# Fitting an antibody to the loop and helices of a dehydratase

A cysteine, set between a proline and a glutamate and followed closely by two glycines, marks this site on a putative pterin-4-alpha-carbinolamine dehydratase. Its loop and the neighboring helices faced an antibody Fv.

Target sequence: MDFTSKHCVPCEGGIDPYKLTQAQEYLKAVEGWEILEGDTLKLQRKFEFKDFKEAMGFVNKVADLANSEDHHPNINIHSYKKVNITLYTHAIGGLSENDYIMAAKINQLV

Starting antibody: VH: QVQLKESGPGLVAPSQSLSITCTVSGFSLTSSVINWVRQPPGKGLEWLGMIYGEGVTAYNSALKSRLSISKDNSKSQVFLKMNSLHTDDTARYYCARAIRRGKAYWGQGTTLTVSS VL: DIQMTQSPASLSASVGETVTITCRASGNIFLSLAWYQQKQGKSPQLLVYYASDLADGVPSRFSGSGSGTQYSLKINSLQPEDFGSYYCQHRTLTSSTFGGGTKLEIK

Co-folded model of the target and the binder:
């Protein structure tokens, strides 16, 4: 499945998040991401850059994408050149198609 | 108790427009996804479209030029409008709350006949 | 859009038999599949969601399975109240598609 041709849809609840087995199947379509298991399933990918300037450049591209899709990840910059991007859909308490759309589009930014 | 009930005109002439109302109770439209589905006599189920709690809609791509879904949260009502009716639009029309936590709720449906 | 092909279109079976209904998707639907039962003159009732999870109150003689593009609903030890029509459904955030249905008649 090619998620990069899709756009995020606002989700205010009323649907179920993906079940773990389903989320794992979708993971095959987004290279480099992993599922964080817990009370709330989340997607995470870790990135490392040459320096802080390149890390911040990537983060700004992610910010522009997130604003255009109206779906915002958690962004953690640490150790000056490392970035963790974490995705989930807060309104449903888990993973939805929106999270996989963002993951696929973020992969295009590197 | 969750309930959905459709009401519509019953009989409409070809080329006219359809308006069907889904009245809900026992849950809030602001946090629910409502689907519209139809079933021609003796045939299968056909999805028409959906409306999210915030009002975002999506439609069956084959029918989207003729469909409009809207709602009034304060009246607990969802509306289906369909233009340019033809006899193939004769069907039972359902509204349904989307599957959530292993449950799905459907109205009883209302019959629309498109005939001269 | 994903197309759903359901088979067989009709089926006759005796009480106590085991029957299987299948749905094939035109592309991977990642377990995003539900099954409904519709008795004549009634609204559809949910049987299975997430391809294999039974809805509340559904007898354990019903089971769903499958992955990728191939999914099945199995009814073990068929009962008289199981006659009617069966539909699979796939959905995304912006679309939904039903299979063509299977009419199950009990001999």

All structures and binding outcomes described here were computed, not measured. Antibody residues carry H: or L: for the heavy or light chain and are numbered sequentially along each; unprefixed residues belong to the target.

## The two ends of the site

The first mutant had isoleucine in place of H:Arg101 and tryptophan in place of L:Phe30. The arginine had made a backbone hydrogen bond to Asp16, while the phenylalanine lay against Met1, Glu25 and Tyr26, with a backbone hydrogen bond to Gln22. The pair probably made a far worse binder, according to the prediction. The antibody could not be placed reliably on the target, leaving the cause unclear.

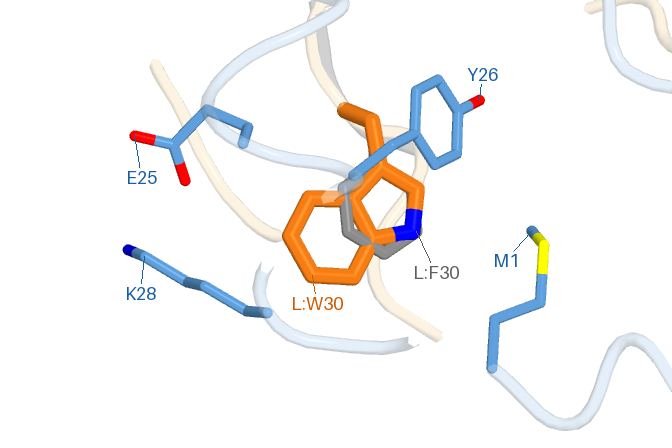
Tryptophan in place of L:Phe30 near Met1, Glu25, Tyr26 and Lys28, with the old side chain gray, the new one orange and target residues blue. Each close-up shows one of several predicted models, with close polar atoms joined by dashes; a bond that most other predictions lack is treated as absent in the text.

Next came lysine in place of H:Glu54 and aspartate in place of L:Thr92. The glutamate had a backbone hydrogen bond to Glu12 but crowded its negative charge; the threonine only grazed Glu97. The predicted effect on affinity was beneficial, and this mutant became the current lead. H:Lys54 kept the hydrogen bond without the repulsion, and L:Asp92 formed a salt bridge with Lys6, despite lying near acidic Glu97. Better charge matching at either position could explain the gain.

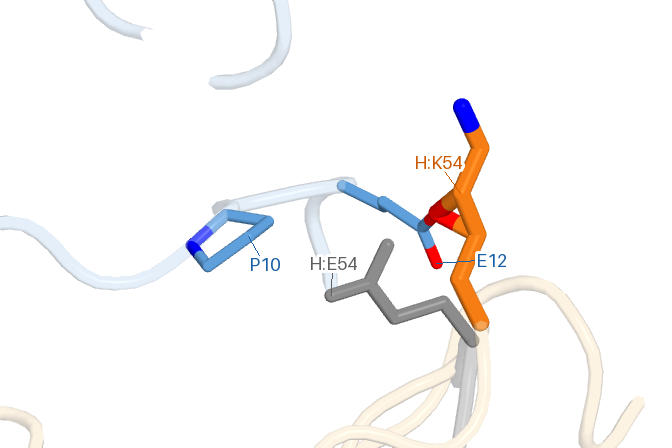
Lysine in place of H:Glu54, beside Pro10 and Glu12.

## CDR-H3 and its light-chain neighbors

A mutant with lysine in place of H:Arg101, the backbone partner of Asp16, was built from the current lead. It was predicted to bind neither more strongly nor more weakly, and was set aside. The hydrogen bond survived, as suits an interaction made through backbone, and L:Asp92 settled against Glu97.

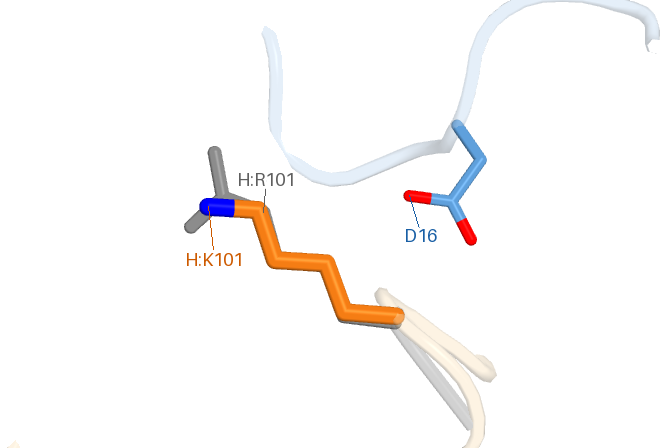
Lysine in place of H:Arg101, beside Asp16.

Leucine in place of H:Arg100, which rested on Gly14, was paired with lysine in place of L:Phe30, the ring against Met1, Glu25 and Tyr26. The model marked this as probably a worse binder. The leucine spread across Gly14, Ile15 and Asp16, but the lysine lost Met1 and the Gln22 hydrogen bond. Losing either the ring or the arginine may have outweighed the added contact.

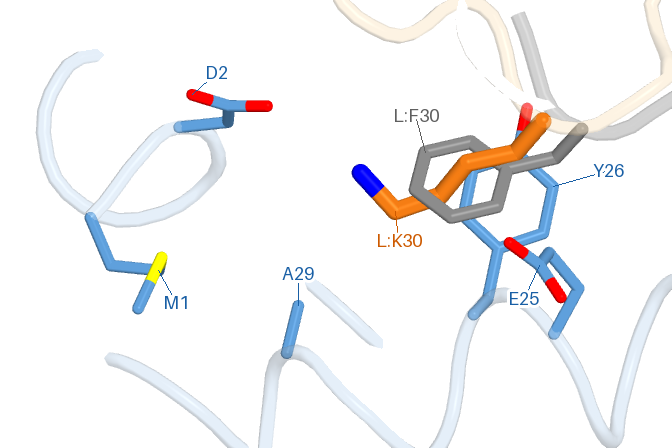
Lysine in place of L:Phe30, with Met1, Asp2, Glu25, Tyr26 and Ala29.

Lysine in place of H:Arg101, opposite Asp16, returned alongside glutamine in place of L:Arg91, which had only brushed Ile15. The computed effect on affinity was favorable, and both mutations were carried forward. The lysine kept its backbone bond, and the glutamine made no lasting target contact. Elsewhere, L:Phe30 reached Phe3 and Ala29 and L:Leu31 reached Glu25, while L:Tyr50 lost a hydrogen bond to the Pro17 backbone. Since the lysine alone had been neutral, the glutamine probably mattered, perhaps by letting CDR-L1 sit more snugly.

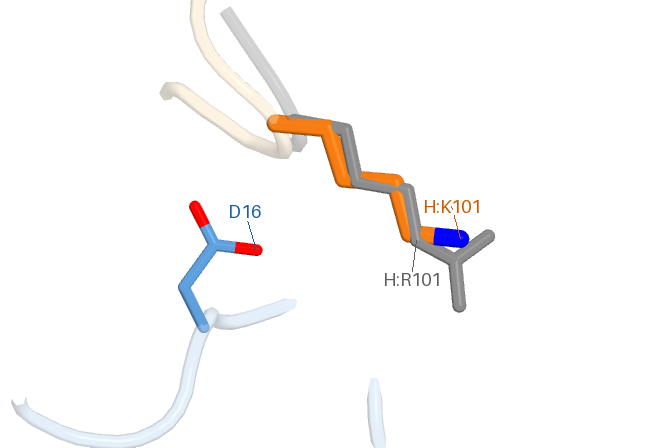
Lysine in place of H:Arg101, shown with Asp16.

## CDR-H2 on the loop, CDR-L1 on the helix

The next mutant combined glycine in place of H:Lys54, by then salt-bridged to Glu12, with isoleucine in place of L:Leu31, which touched Gln22 and Glu25. It was the weaker binder in the prediction. Glycine offered Glu12 only a backbone hydrogen bond, isoleucine no longer reached Glu25, and L:Phe30 slipped off Phe3 and Ala29. Both the missing charge and the looser helix contact were plausible causes.

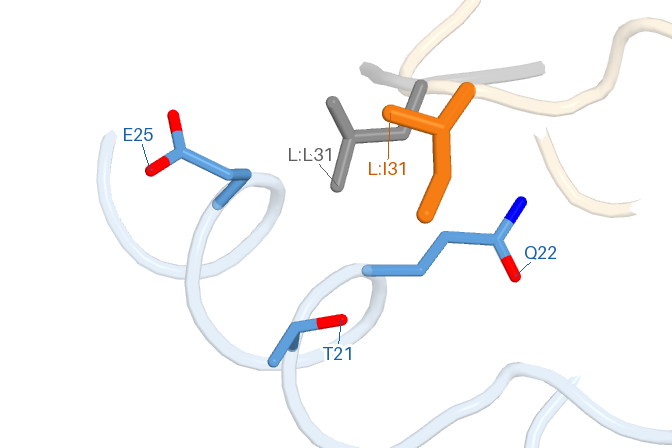
Isoleucine in place of L:Leu31, with Thr21, Gln22 and Glu25.

Tryptophan was then tried in place of L:Ser32, which hydrogen-bonded to Gln22 and Tyr26. The result was probably a much worse binder, and the model found no trustworthy arrangement of the complex. A large indole ring likely could not fit where a small hydroxyl had served both residues.

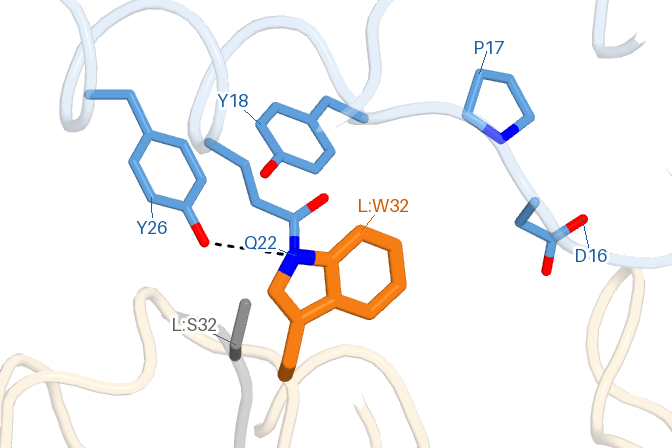
Tryptophan in place of L:Ser32, with Asp16, Pro17, Tyr18, Gln22 and Tyr26.

Phenylalanine went in place of H:Ala58, which had no consistent contact with the target. Predicted affinity improved, making this the current lead. The ring reached Val9, apparently covering hydrophobic surface that alanine was too short to meet. The gain came even though L:Ser32 lost its bond to Tyr26.

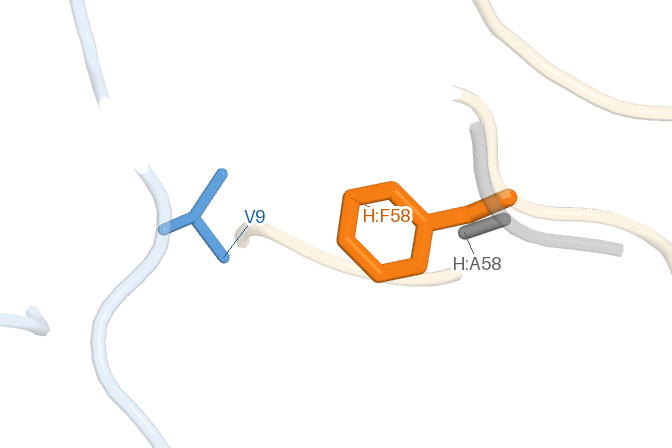
Phenylalanine in place of H:Ala58, beside Val9.

Another mutant carried tryptophan in place of H:Tyr52, which leaned on Val9, and serine in place of H:Gly53, which had no stable contact. It was modelled as by far the weaker binder. The tryptophan met Cys11 and Ile15 instead of Val9, and the serine hydrogen-bonded to the Glu12 backbone, but H:Ser31 lost its backbone pairing with Gly14. The added bulk may have disturbed how the target loop was seated.

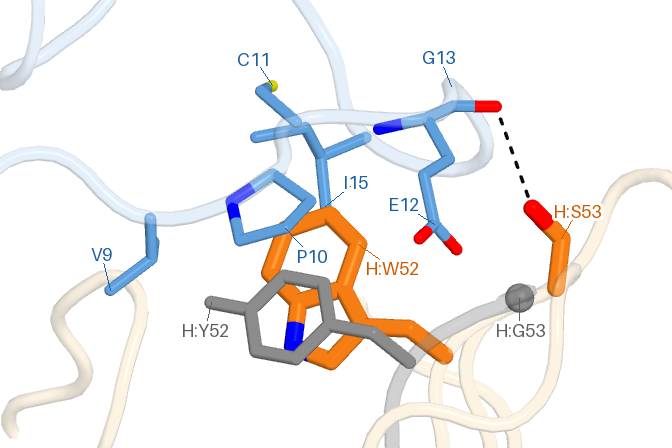
Tryptophan in place of H:Tyr52 and serine in place of H:Gly53, with Val9, Pro10, Cys11, Glu12, Gly13 and Ile15.

## The surface from Lys19 to Ala29

Glutamate in place of L:Asp53 lengthened the side chain that formed a salt bridge with Lys19. This was probably a neutral change for predicted binding, and it was not kept. The bridge persisted, suggesting that the flexible lysine could accommodate either acid.

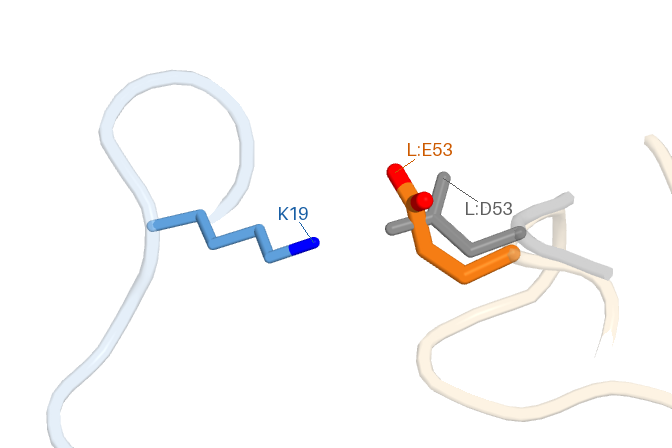
Glutamate in place of L:Asp53, beside Lys19.

Glutamate was also tried in place of L:Phe30, then lying against Phe3, Glu25 and Tyr26 with its backbone bond to Gln22. The computed effect on affinity was strongly detrimental. The backbone bond remained, but contact with Phe3 vanished and the new acid sat close to Glu25. Across the interface, some contacts formed while the H:Lys54 salt bridge and the H:Ser31 pairing with Gly14 broke. Charge repulsion and the loss of a broad nonpolar face probably both contributed.

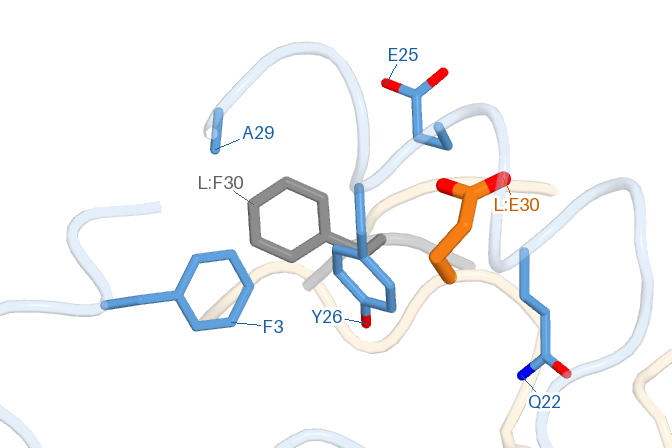
Glutamate in place of L:Phe30, with Phe3, Gln22, Glu25, Tyr26 and Ala29.

Threonine in place of L:Tyr50 removed a ring that rested on Lys19 and hydrogen-bonded to Asp16. This mutant was predicted to be the stronger binder and became the current lead. The threonine touched Gln22, L:Ser32 regained its bond to Tyr26, and H:Arg100 gained one to the Gly13 backbone. The smaller side chain may have let its neighbors approach more closely.

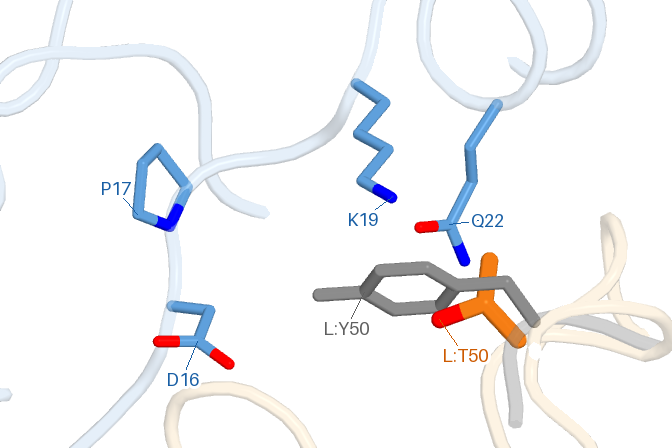
Threonine in place of L:Tyr50, with Asp16, Pro17, Lys19 and Gln22.

Isoleucine in place of H:Arg100 was combined with leucine in place of L:Phe30. The arginine had bonded to Gly13 and covered Gly14 and Ile15; the ring had spanned Met1, Phe3, Glu25, Tyr26 and Ala29. The prediction was a far worse binder. The isoleucine lost the Gly13 bond, and the leucine lost Phe3, Ala29 and the backbone bond to Gln22. Hydrophobic character alone seemed insufficient at one or both positions.

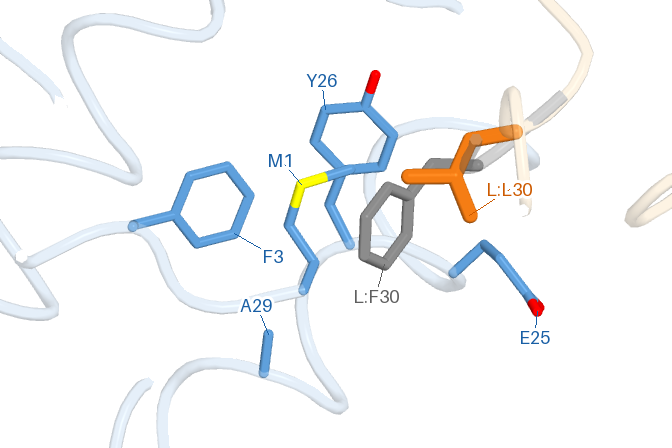
Leucine in place of L:Phe30, with Met1, Phe3, Glu25, Tyr26 and Ala29.

## Around Glu12 and Glu97

Glycine in place of H:Thr30 removed a side chain that only skimmed Glu12. No effect on affinity was expected from the calculation, and the current lead stayed. The glycine's contact was equally faint, consistent with a position on the rim.

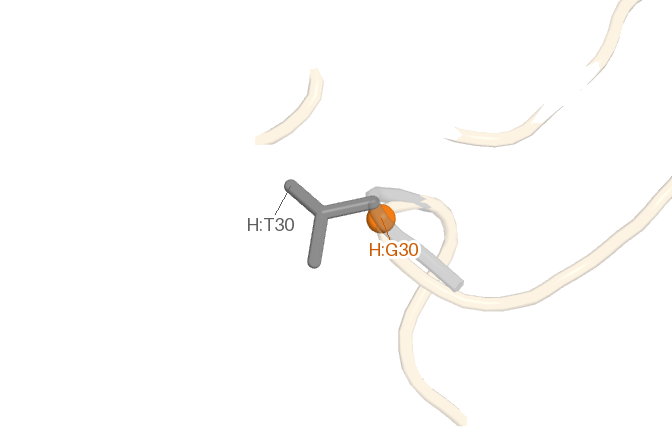
Glycine in place of H:Thr30, with no target residue close enough to draw.

Tyrosine in place of H:Gly53, which grazed Glu12, came with leucine in place of L:Asp92, the salt-bridge partner of Lys6. This mutant was computed to be the weaker binder. The tyrosine lay against Cys11 and Glu12, but the leucine gave up the bridge for glancing contacts with Met1, Tyr26 and Glu97. The hydrogen bonds from H:Arg100 to Gly13 and L:Ser32 to Tyr26 also disappeared. The lost charge pair, crowding at the loop, or both could have been responsible.

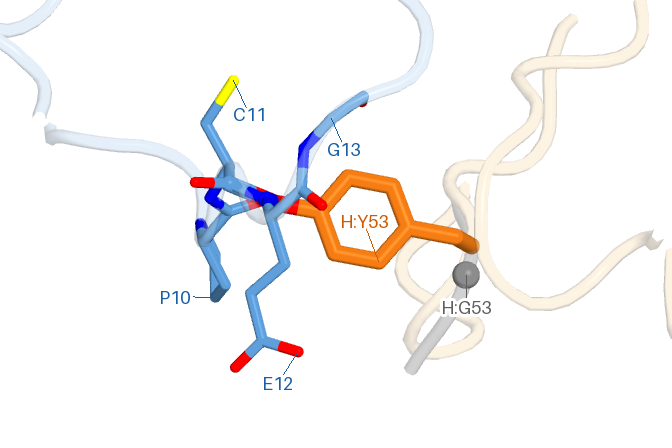
Tyrosine in place of H:Gly53, with Pro10, Cys11, Glu12 and Gly13.

## What the site asks of a binder

The best design overall carried H:Lys54, H:Phe58, H:Lys101, L:Thr50, L:Gln91 and L:Asp92. Its interface was modelled with confidence, and it was predicted to bind far better than the starting antibody.

Final antibody: VH: QVQLKESGPGLVAPSQSLSITCTVSGFSLTSSVINWVRQPPGKGLEWLGMIYGKGVTFYNSALKSRLSISKDNSKSQVFLKMNSLHTDDTARYYCARAIRKGKAYWGQGTTLTVSS VL: DIQMTQSPASLSASVGETVTITCRASGNIFLSLAWYQQKQGKSPQLLVYTASDLADGVPSRFSGSGSGTQYSLKINSLQPEDFGSYYCQHQDLTSSTFGGGTKLEIK

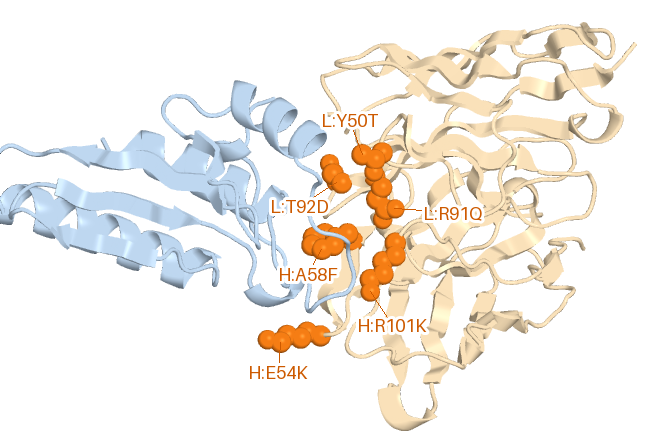
The final complex, with the target pale blue, the antibody pale orange and side chains that differ from the start as orange spheres.

On the target loop, the predictions favored aromatic cover for Val9 from H:Tyr52 and H:Phe58, a positive H:Lys54 facing Glu12, and H:Arg100 along Gly13 to Ile15. Nonpolar H:Val33, H:Val56 and L:Leu93 went untested but stayed in contact. On the helix, the predictions favored phenylalanine at L:30, leucine at L:31, and small polar residues at L:32 and L:50. Acids at L:53 and L:92 matched Lys19 and Lys6, either basic residue served at H:101, and glutamine was preferred to arginine at L:91.

The clearest things to avoid were an acid at L:30, beside Glu25, and a bulky ring at L:32. Replacing H:Arg100 with an aliphatic residue or enlarging H:Gly53 also looked unfavorable, though those mutations were only tested in pairs.